# Mutating a minibinder against a probable molybdenum cofactor guanylyltransferase

A tyrosine lies at the heart of this binding site, offering its backbone to a strand of the binder and its ring to nearby side chains. It belongs to a probable molybdenum cofactor guanylyltransferase from unclassified Candidatus Bathyarchaeota, the target of a 68-residue minibinder.

Target sequence: MIGTLILAGGRGDRIGKKKPLLNLGNRSLISYVIEVALEFSDEIYVVINRGDDIEGFRDRLPSRVEVVRDITRGKGPLVGIYSGLRHLRSGYSAVLPCDSPFVKVDVMRLLMEKAEGFDAAIPLWPNGYIEPLHSVYRVEAALRAAEEAIGEGELRVQNMVERLGRVAYIPVEEFKRFDPGLLTFFNINTPADLRNAEKLLSTSSPSG

Starting binder: MAKFVVIRFKGKILAAPADQAFRLMAQLIAKHPEVRALEVGKSVDVEEGSEEYKKYMELYRKLLELIK

That tyrosine is Tyr169. The binder's third strand forms backbone hydrogen bonds with it and with target Val167, while the binder's first helix covers target Pro126, Gly128, Ile130, Tyr169 and Pro171. All structures here, and all verdicts on whether binding rises, falls or holds, are computed rather than measured. Each variant is made from the running best, initially the starting binder, and compared with it.

1. Val5→Gln alters a residue in the binder's first strand that has no lasting contact with the target. Predicted affinity increases, and the mutation is carried forward. Gln5 only grazes target Glu162. A longer, polar side chain may suit that charged neighbor, but so light a contact hardly explains the gain.

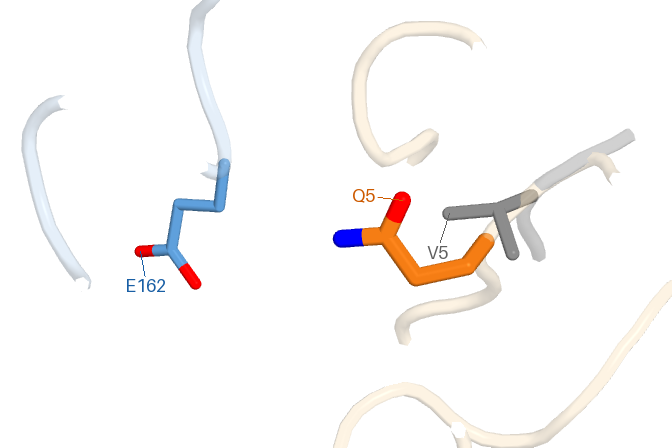
Val5→Gln near target Glu162, with the old side chain in gray, the new one in orange and the target in blue. Dashes in these pictures mark polar contacts in a single prediction; the discussion ignores those that don't recur across predictions.

2. Arg36→Tyr replaces a binder loop residue that lies against target Glu174 and forms a salt bridge with it. This variant is predicted to bind far more loosely and is set aside. Tyr36 touches target Lys114 and Glu174, without the salt bridge. A bulky, rigid ring may be a poor fit between these charged side chains.

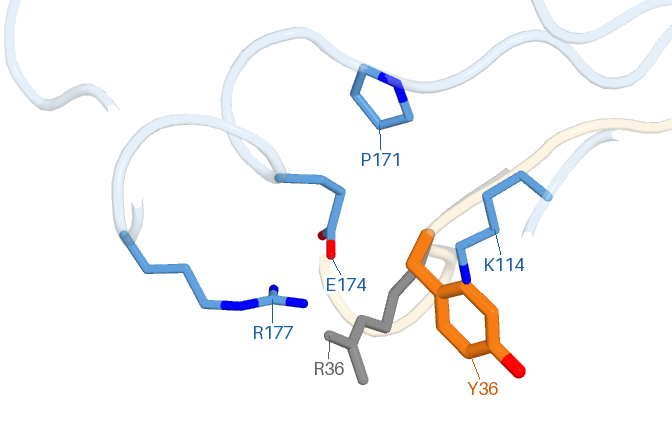
Arg36→Tyr with target Lys114, Pro171, Glu174 and Arg177.

3. Phe22→Arg changes a residue in the binder's first helix that rests on target Gly128, Ile130 and Tyr169. The modeled complex suggests that binding loosens greatly, so the mutation is dropped. Arg22 still reaches Gly128 and Ile130, but not Tyr169. Placing a charge on this largely nonpolar patch is probably costly.

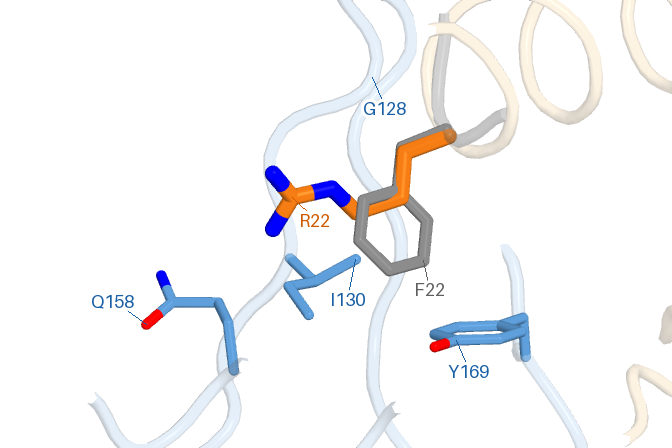
Phe22→Arg with target Gly128, Ile130, Gln158 and Tyr169.

4. Arg36→Ser shortens the binder loop residue that pairs with target Glu174. According to the prediction, the binder is about as good at holding the target as before, and Arg36 stays. Ser36 touches Glu174 and hydrogen bonds to target Lys114. The salt bridge thus seems dispensable, at least when a small polar residue supplies another interaction.

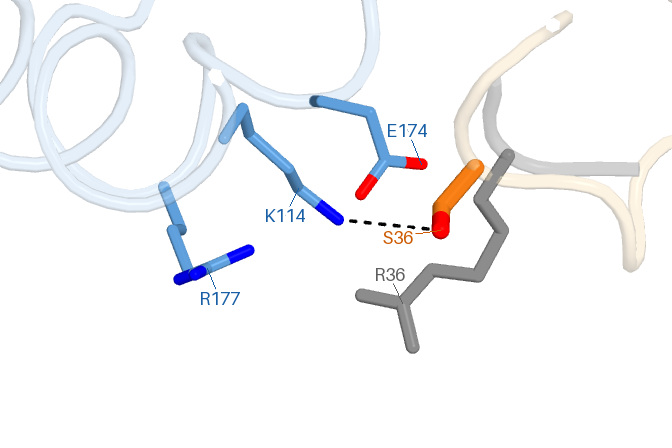
Arg36→Ser with target Lys114, Glu174 and Arg177.

5. Phe22→Val puts a small, branched side chain in place of the ring that meets target Gly128, Ile130 and Tyr169. Computed binding trails that of the running best by a wide margin, and the variant is discarded. Val22 keeps only Gly128 and Ile130, and binder Ala26 loses touch with target Pro126. Valine's branching close to the backbone may disturb how the helix sits.

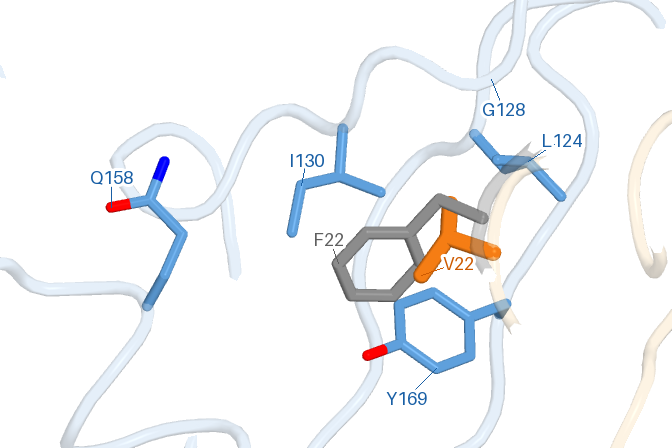
Phe22→Val with target Leu124, Gly128, Ile130, Gln158 and Tyr169.

6. Ser43→Asp changes a binder loop residue whose backbone hydrogen bonds to that of target Glu162. The variant is predicted to be a much weaker binder than the running best and is not kept. The hydrogen bond disappears, and Asp43 sits close to the negative charge of Glu162. Repulsion between the acids probably pushes the loop out of place.

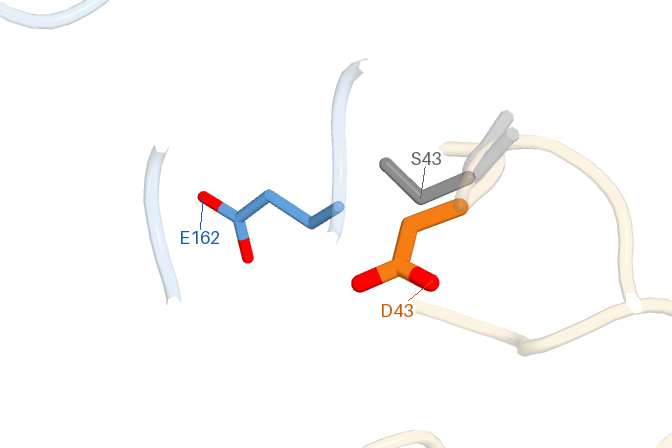
Ser43→Asp with target Glu162.

7. Met25→Asn replaces a side chain in the binder's first helix that leans on target Tyr169. Predicted affinity decreases, so Met25 remains. Asn25 merely brushes target Leu124 and Tyr169, and a new salt bridge between binder Lys3 and target Glu162 does not make up the difference. A short amide likely covers the ring less well than long, nonpolar methionine.

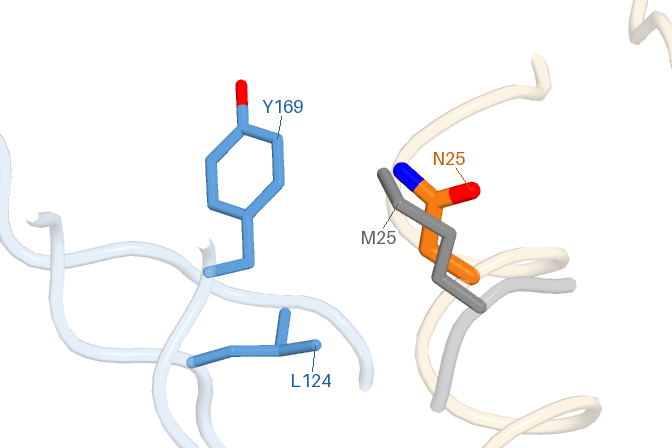
Met25→Asn with target Leu124 and Tyr169.

8. Leu38→Met alters the binder's third strand where its backbone hydrogen bonds to that of target Tyr169. The variant is expected to bind far more loosely and is dropped. Met38 makes the same bond, so the contacts do not explain the loss. Leucine's particular shape might help support the strand.

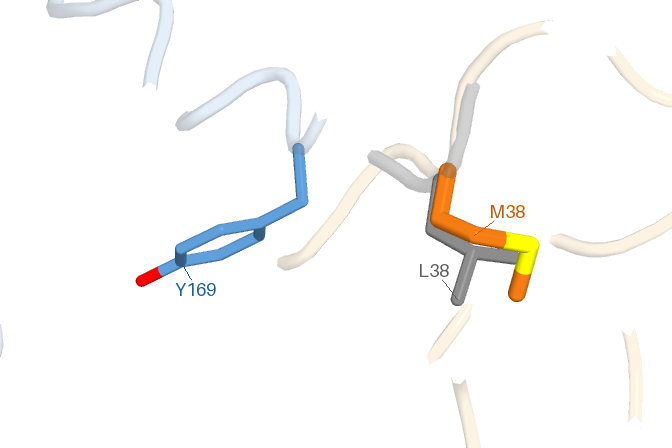
Leu38→Met with target Tyr169.

9. Leu38→Thr puts a smaller, polar residue at the same position, paired with target Tyr169. The modeled complex suggests much looser binding, and Leu38 stays. Thr38 only skims target Val167 and Tyr169, losing its backbone bond, and the bond from binder Val40 to Val167 goes too. Although binder Ala26 gains contact with target Leu124, the weakened strand pairing appears to matter more.

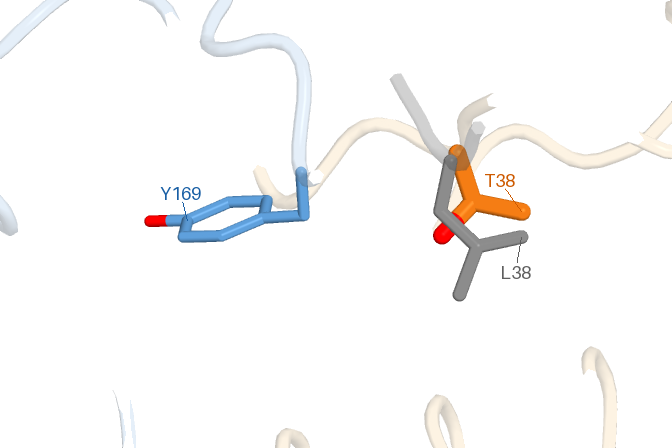
Leu38→Thr with target Tyr169.

10. Ser43→Ala removes the hydroxyl from the binder loop residue bonded to the backbone of target Glu162. According to the prediction, this makes the binder better at holding the target, and it becomes the running best. Ala43 preserves the backbone bond and also nestles against Glu162. A methyl group can plausibly fit closely here without the repulsion that aspartate brings.

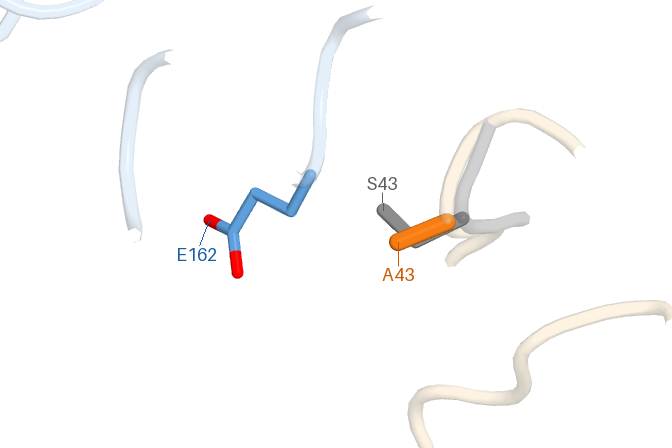
Ser43→Ala with target Glu162.

11. Phe22→Pro exchanges the binder's aromatic contact with target Gly128, Ile130 and Tyr169 for a compact ring tied into the backbone. Computed binding surpasses that of the running best, and the mutation is kept. Pro22 touches only Ile130, so broader contact cannot be the reason. Proline restricts the backbone and may hold this part of the helix in a favorable shape.

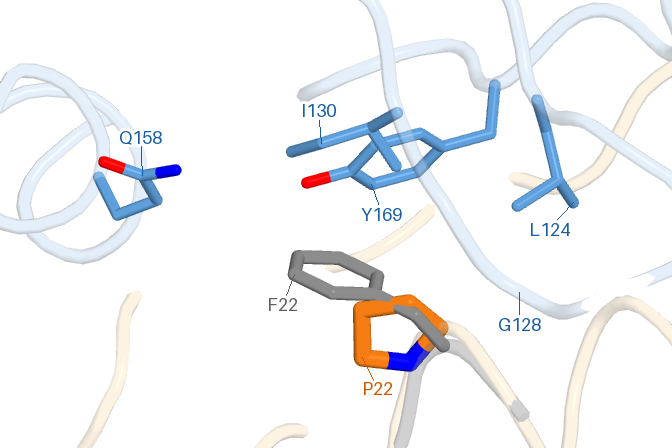
Phe22→Pro with target Leu124, Gly128, Ile130, Gln158 and Tyr169.

12. Pro22→Glu puts a flexible acid where the binder's proline meets target Ile130. The variant is predicted to be a far weaker binder and is set aside. It cannot be placed reliably on the target, so its contacts are unknown. As with arginine, a charge may be unwelcome on this nonpolar patch.

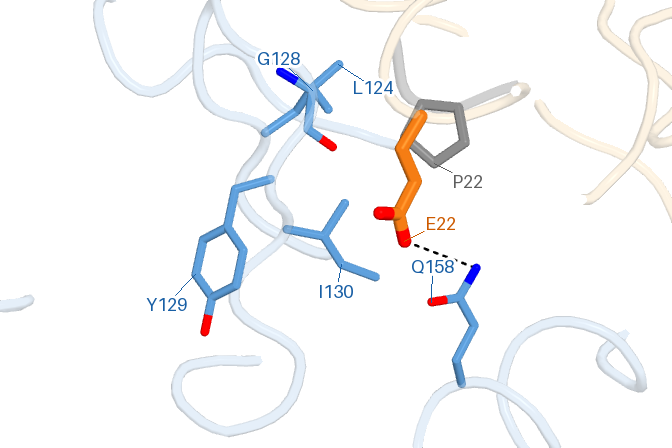
Pro22→Glu with target Leu124, Gly128, Tyr129, Ile130 and Gln158.

13. Lys42→Arg changes a binder loop residue that touches target Arg163 and shares a backbone hydrogen bond with target Leu164. Predicted affinity is roughly maintained, and Lys42 stays. Arg42 keeps those contacts, adding a salt bridge to target Glu148 and a hydrogen bond to the backbone of Arg163. However, its charge lies near that of Arg163, and binder Arg36 now approaches target Arg177. The attractions and repulsions may cancel.

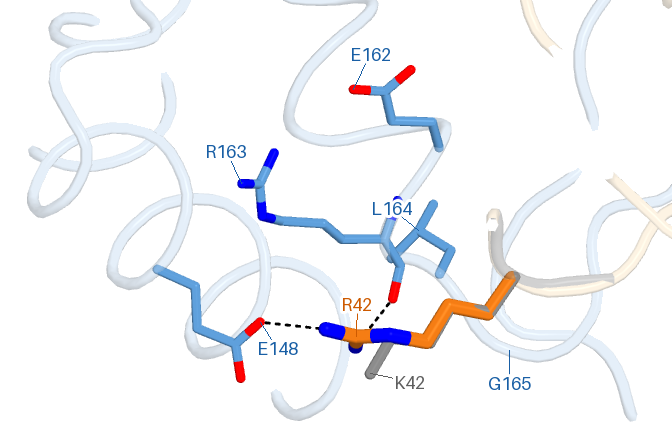
Lys42→Arg with target Glu148, Glu162, Arg163, Leu164 and Gly165.

14. Leu38→Glu introduces a charge where the binder's strand pairs with target Tyr169. The variant is predicted to bind much more loosely and is discarded. No dependable bound arrangement emerges, so the cause is uncertain. Together with methionine and threonine, the result suggests that this position depends on leucine's shape as well as its nonpolar character.

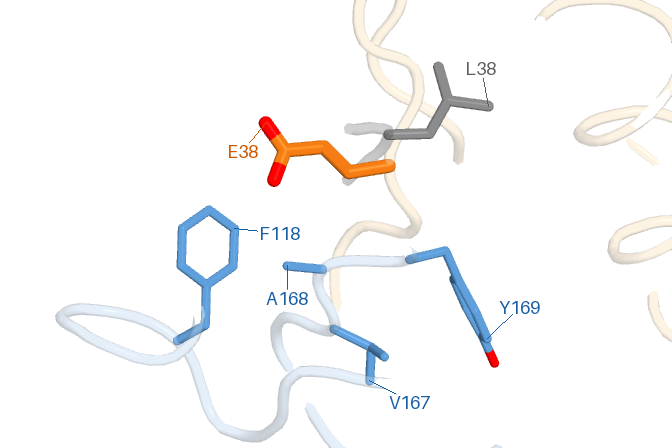
Leu38→Glu, laid onto the earlier design's pose, with target Phe118, Val167, Ala168 and Tyr169.

15. Pro22→Met places a long, nonpolar side chain at the binder's contact with target Ile130. The modeled complex suggests that binding loosens, so Pro22 is retained. Met22 reaches target Gly128, Ile130 and Tyr169, just as phenylalanine does. Regaining that coverage seems to be worth less than proline's rigidity.

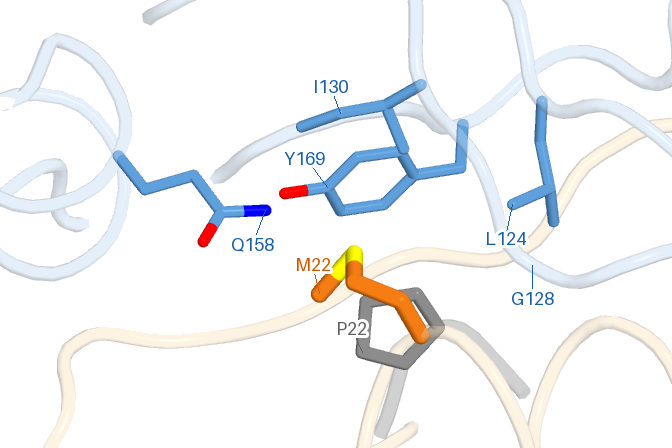
Pro22→Met with target Leu124, Gly128, Ile130, Gln158 and Tyr169.

16. Ala37→Tyr enlarges a binder loop residue that makes only glancing contact with target Tyr169, Ile170 and Pro171. According to the prediction, the binder holds the target better, and the mutation is carried forward. Tyr37 settles against target Phe118. The gain likely comes from its ring reaching an aromatic surface that alanine is too short to cover.

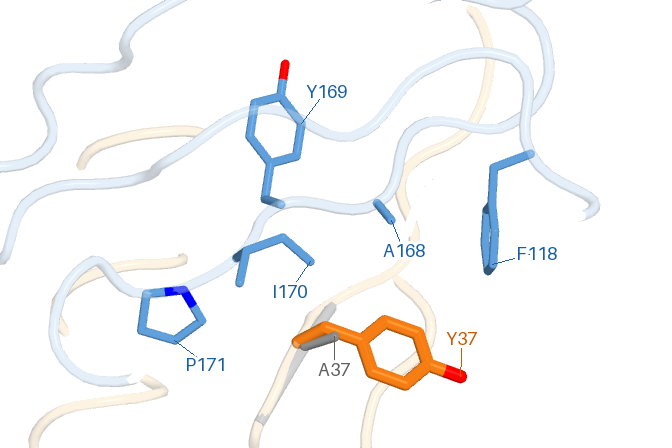
Ala37→Tyr with target Phe118, Ala168, Tyr169, Ile170 and Pro171.

17. Pro22→Val swaps the binder residue touching target Ile130 for one of similar size. Computed binding trails that of the running best, and Pro22 stays. Val22 meets target Gly128 and Ile130, but binder Ala26 again parts from target Pro126. Seeing this in two backgrounds supports the idea that valine shifts the helix.

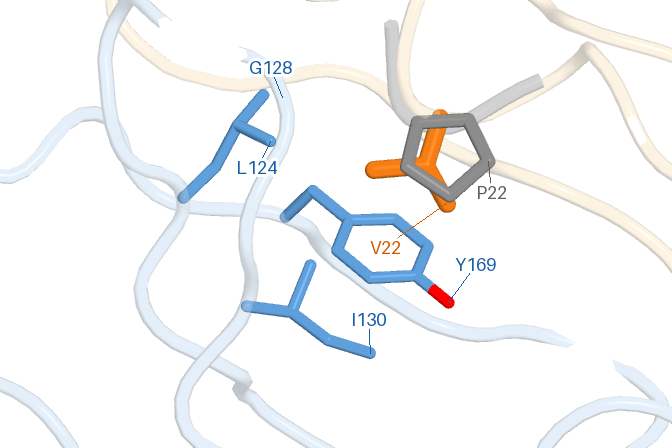
Pro22→Val with target Leu124, Gly128, Ile130 and Tyr169.

18. Ile29→Tyr replaces the residue of the binder's first helix that rests against target Pro171. The variant is predicted to be a weaker binder than the running best and is not kept. Tyr29 retains Pro171, reaches target Leu124 and hydrogen bonds to the backbone of target Tyr169. These added contacts do not explain the decline, though the larger ring might crowd the neighboring strand pairing.

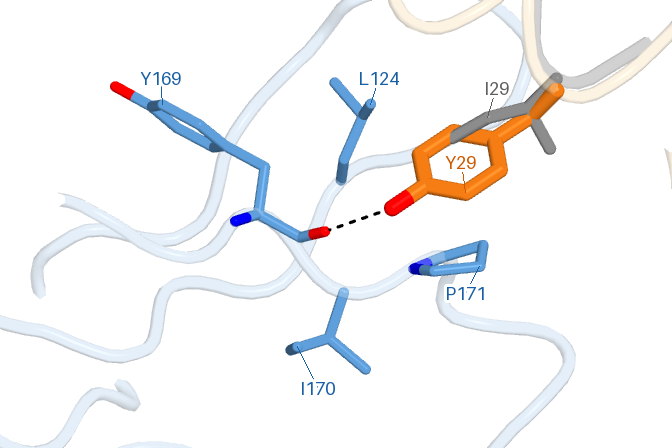
Ile29→Tyr with target Leu124, Tyr169, Ile170 and Pro171.

The best design overall is Val5→Gln/Phe22→Pro/Ala37→Tyr/Ser43→Ala. It is predicted to bind far better than the starting binder, and its interface is modeled with confidence.

Final binder: MAKFQVIRFKGKILAAPADQAPRLMAQLIAKHPEVRYLEVGKAVDVEEGSEEYKKYMELYRKLLELIK

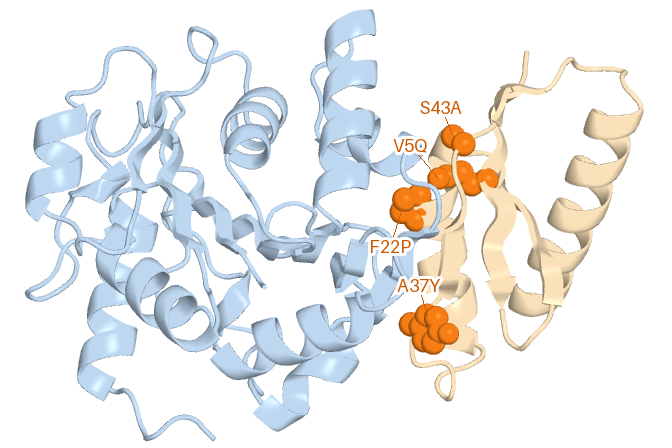
The whole final complex, with the target in pale blue, the binder in pale orange and the side chains that differ from the start as orange spheres.

For this target, the predictions favor a binder strand that pairs with the target's backbone, Leu38 with target Tyr169 and Val40 with target Val167. Binder Lys42 and Ala43 extend the backbone bonding to target Leu164 and Glu162. Position 38 strongly prefers leucine over methionine, threonine or glutamate, and position 43 does best with small, nonpolar alanine. Alongside the strand, an aromatic residue at binder position 37 covers target Phe118, while binder Glu39 forms a salt bridge with target Arg166.

On the binder's helix, the predictions favor nonpolar side chains of particular shapes: proline at 22 against target Ile130, methionine at 25 against target Tyr169, and isoleucine at 29 against target Pro171. Elsewhere, glutamine is preferred to valine at 5, position 36 accepts arginine or serine, and position 42 accepts lysine or arginine. The predictions disfavor a charge, valine or methionine at 22, a short polar residue at 25, tyrosine at 29 or 36, and an acid at 43 facing target Glu162.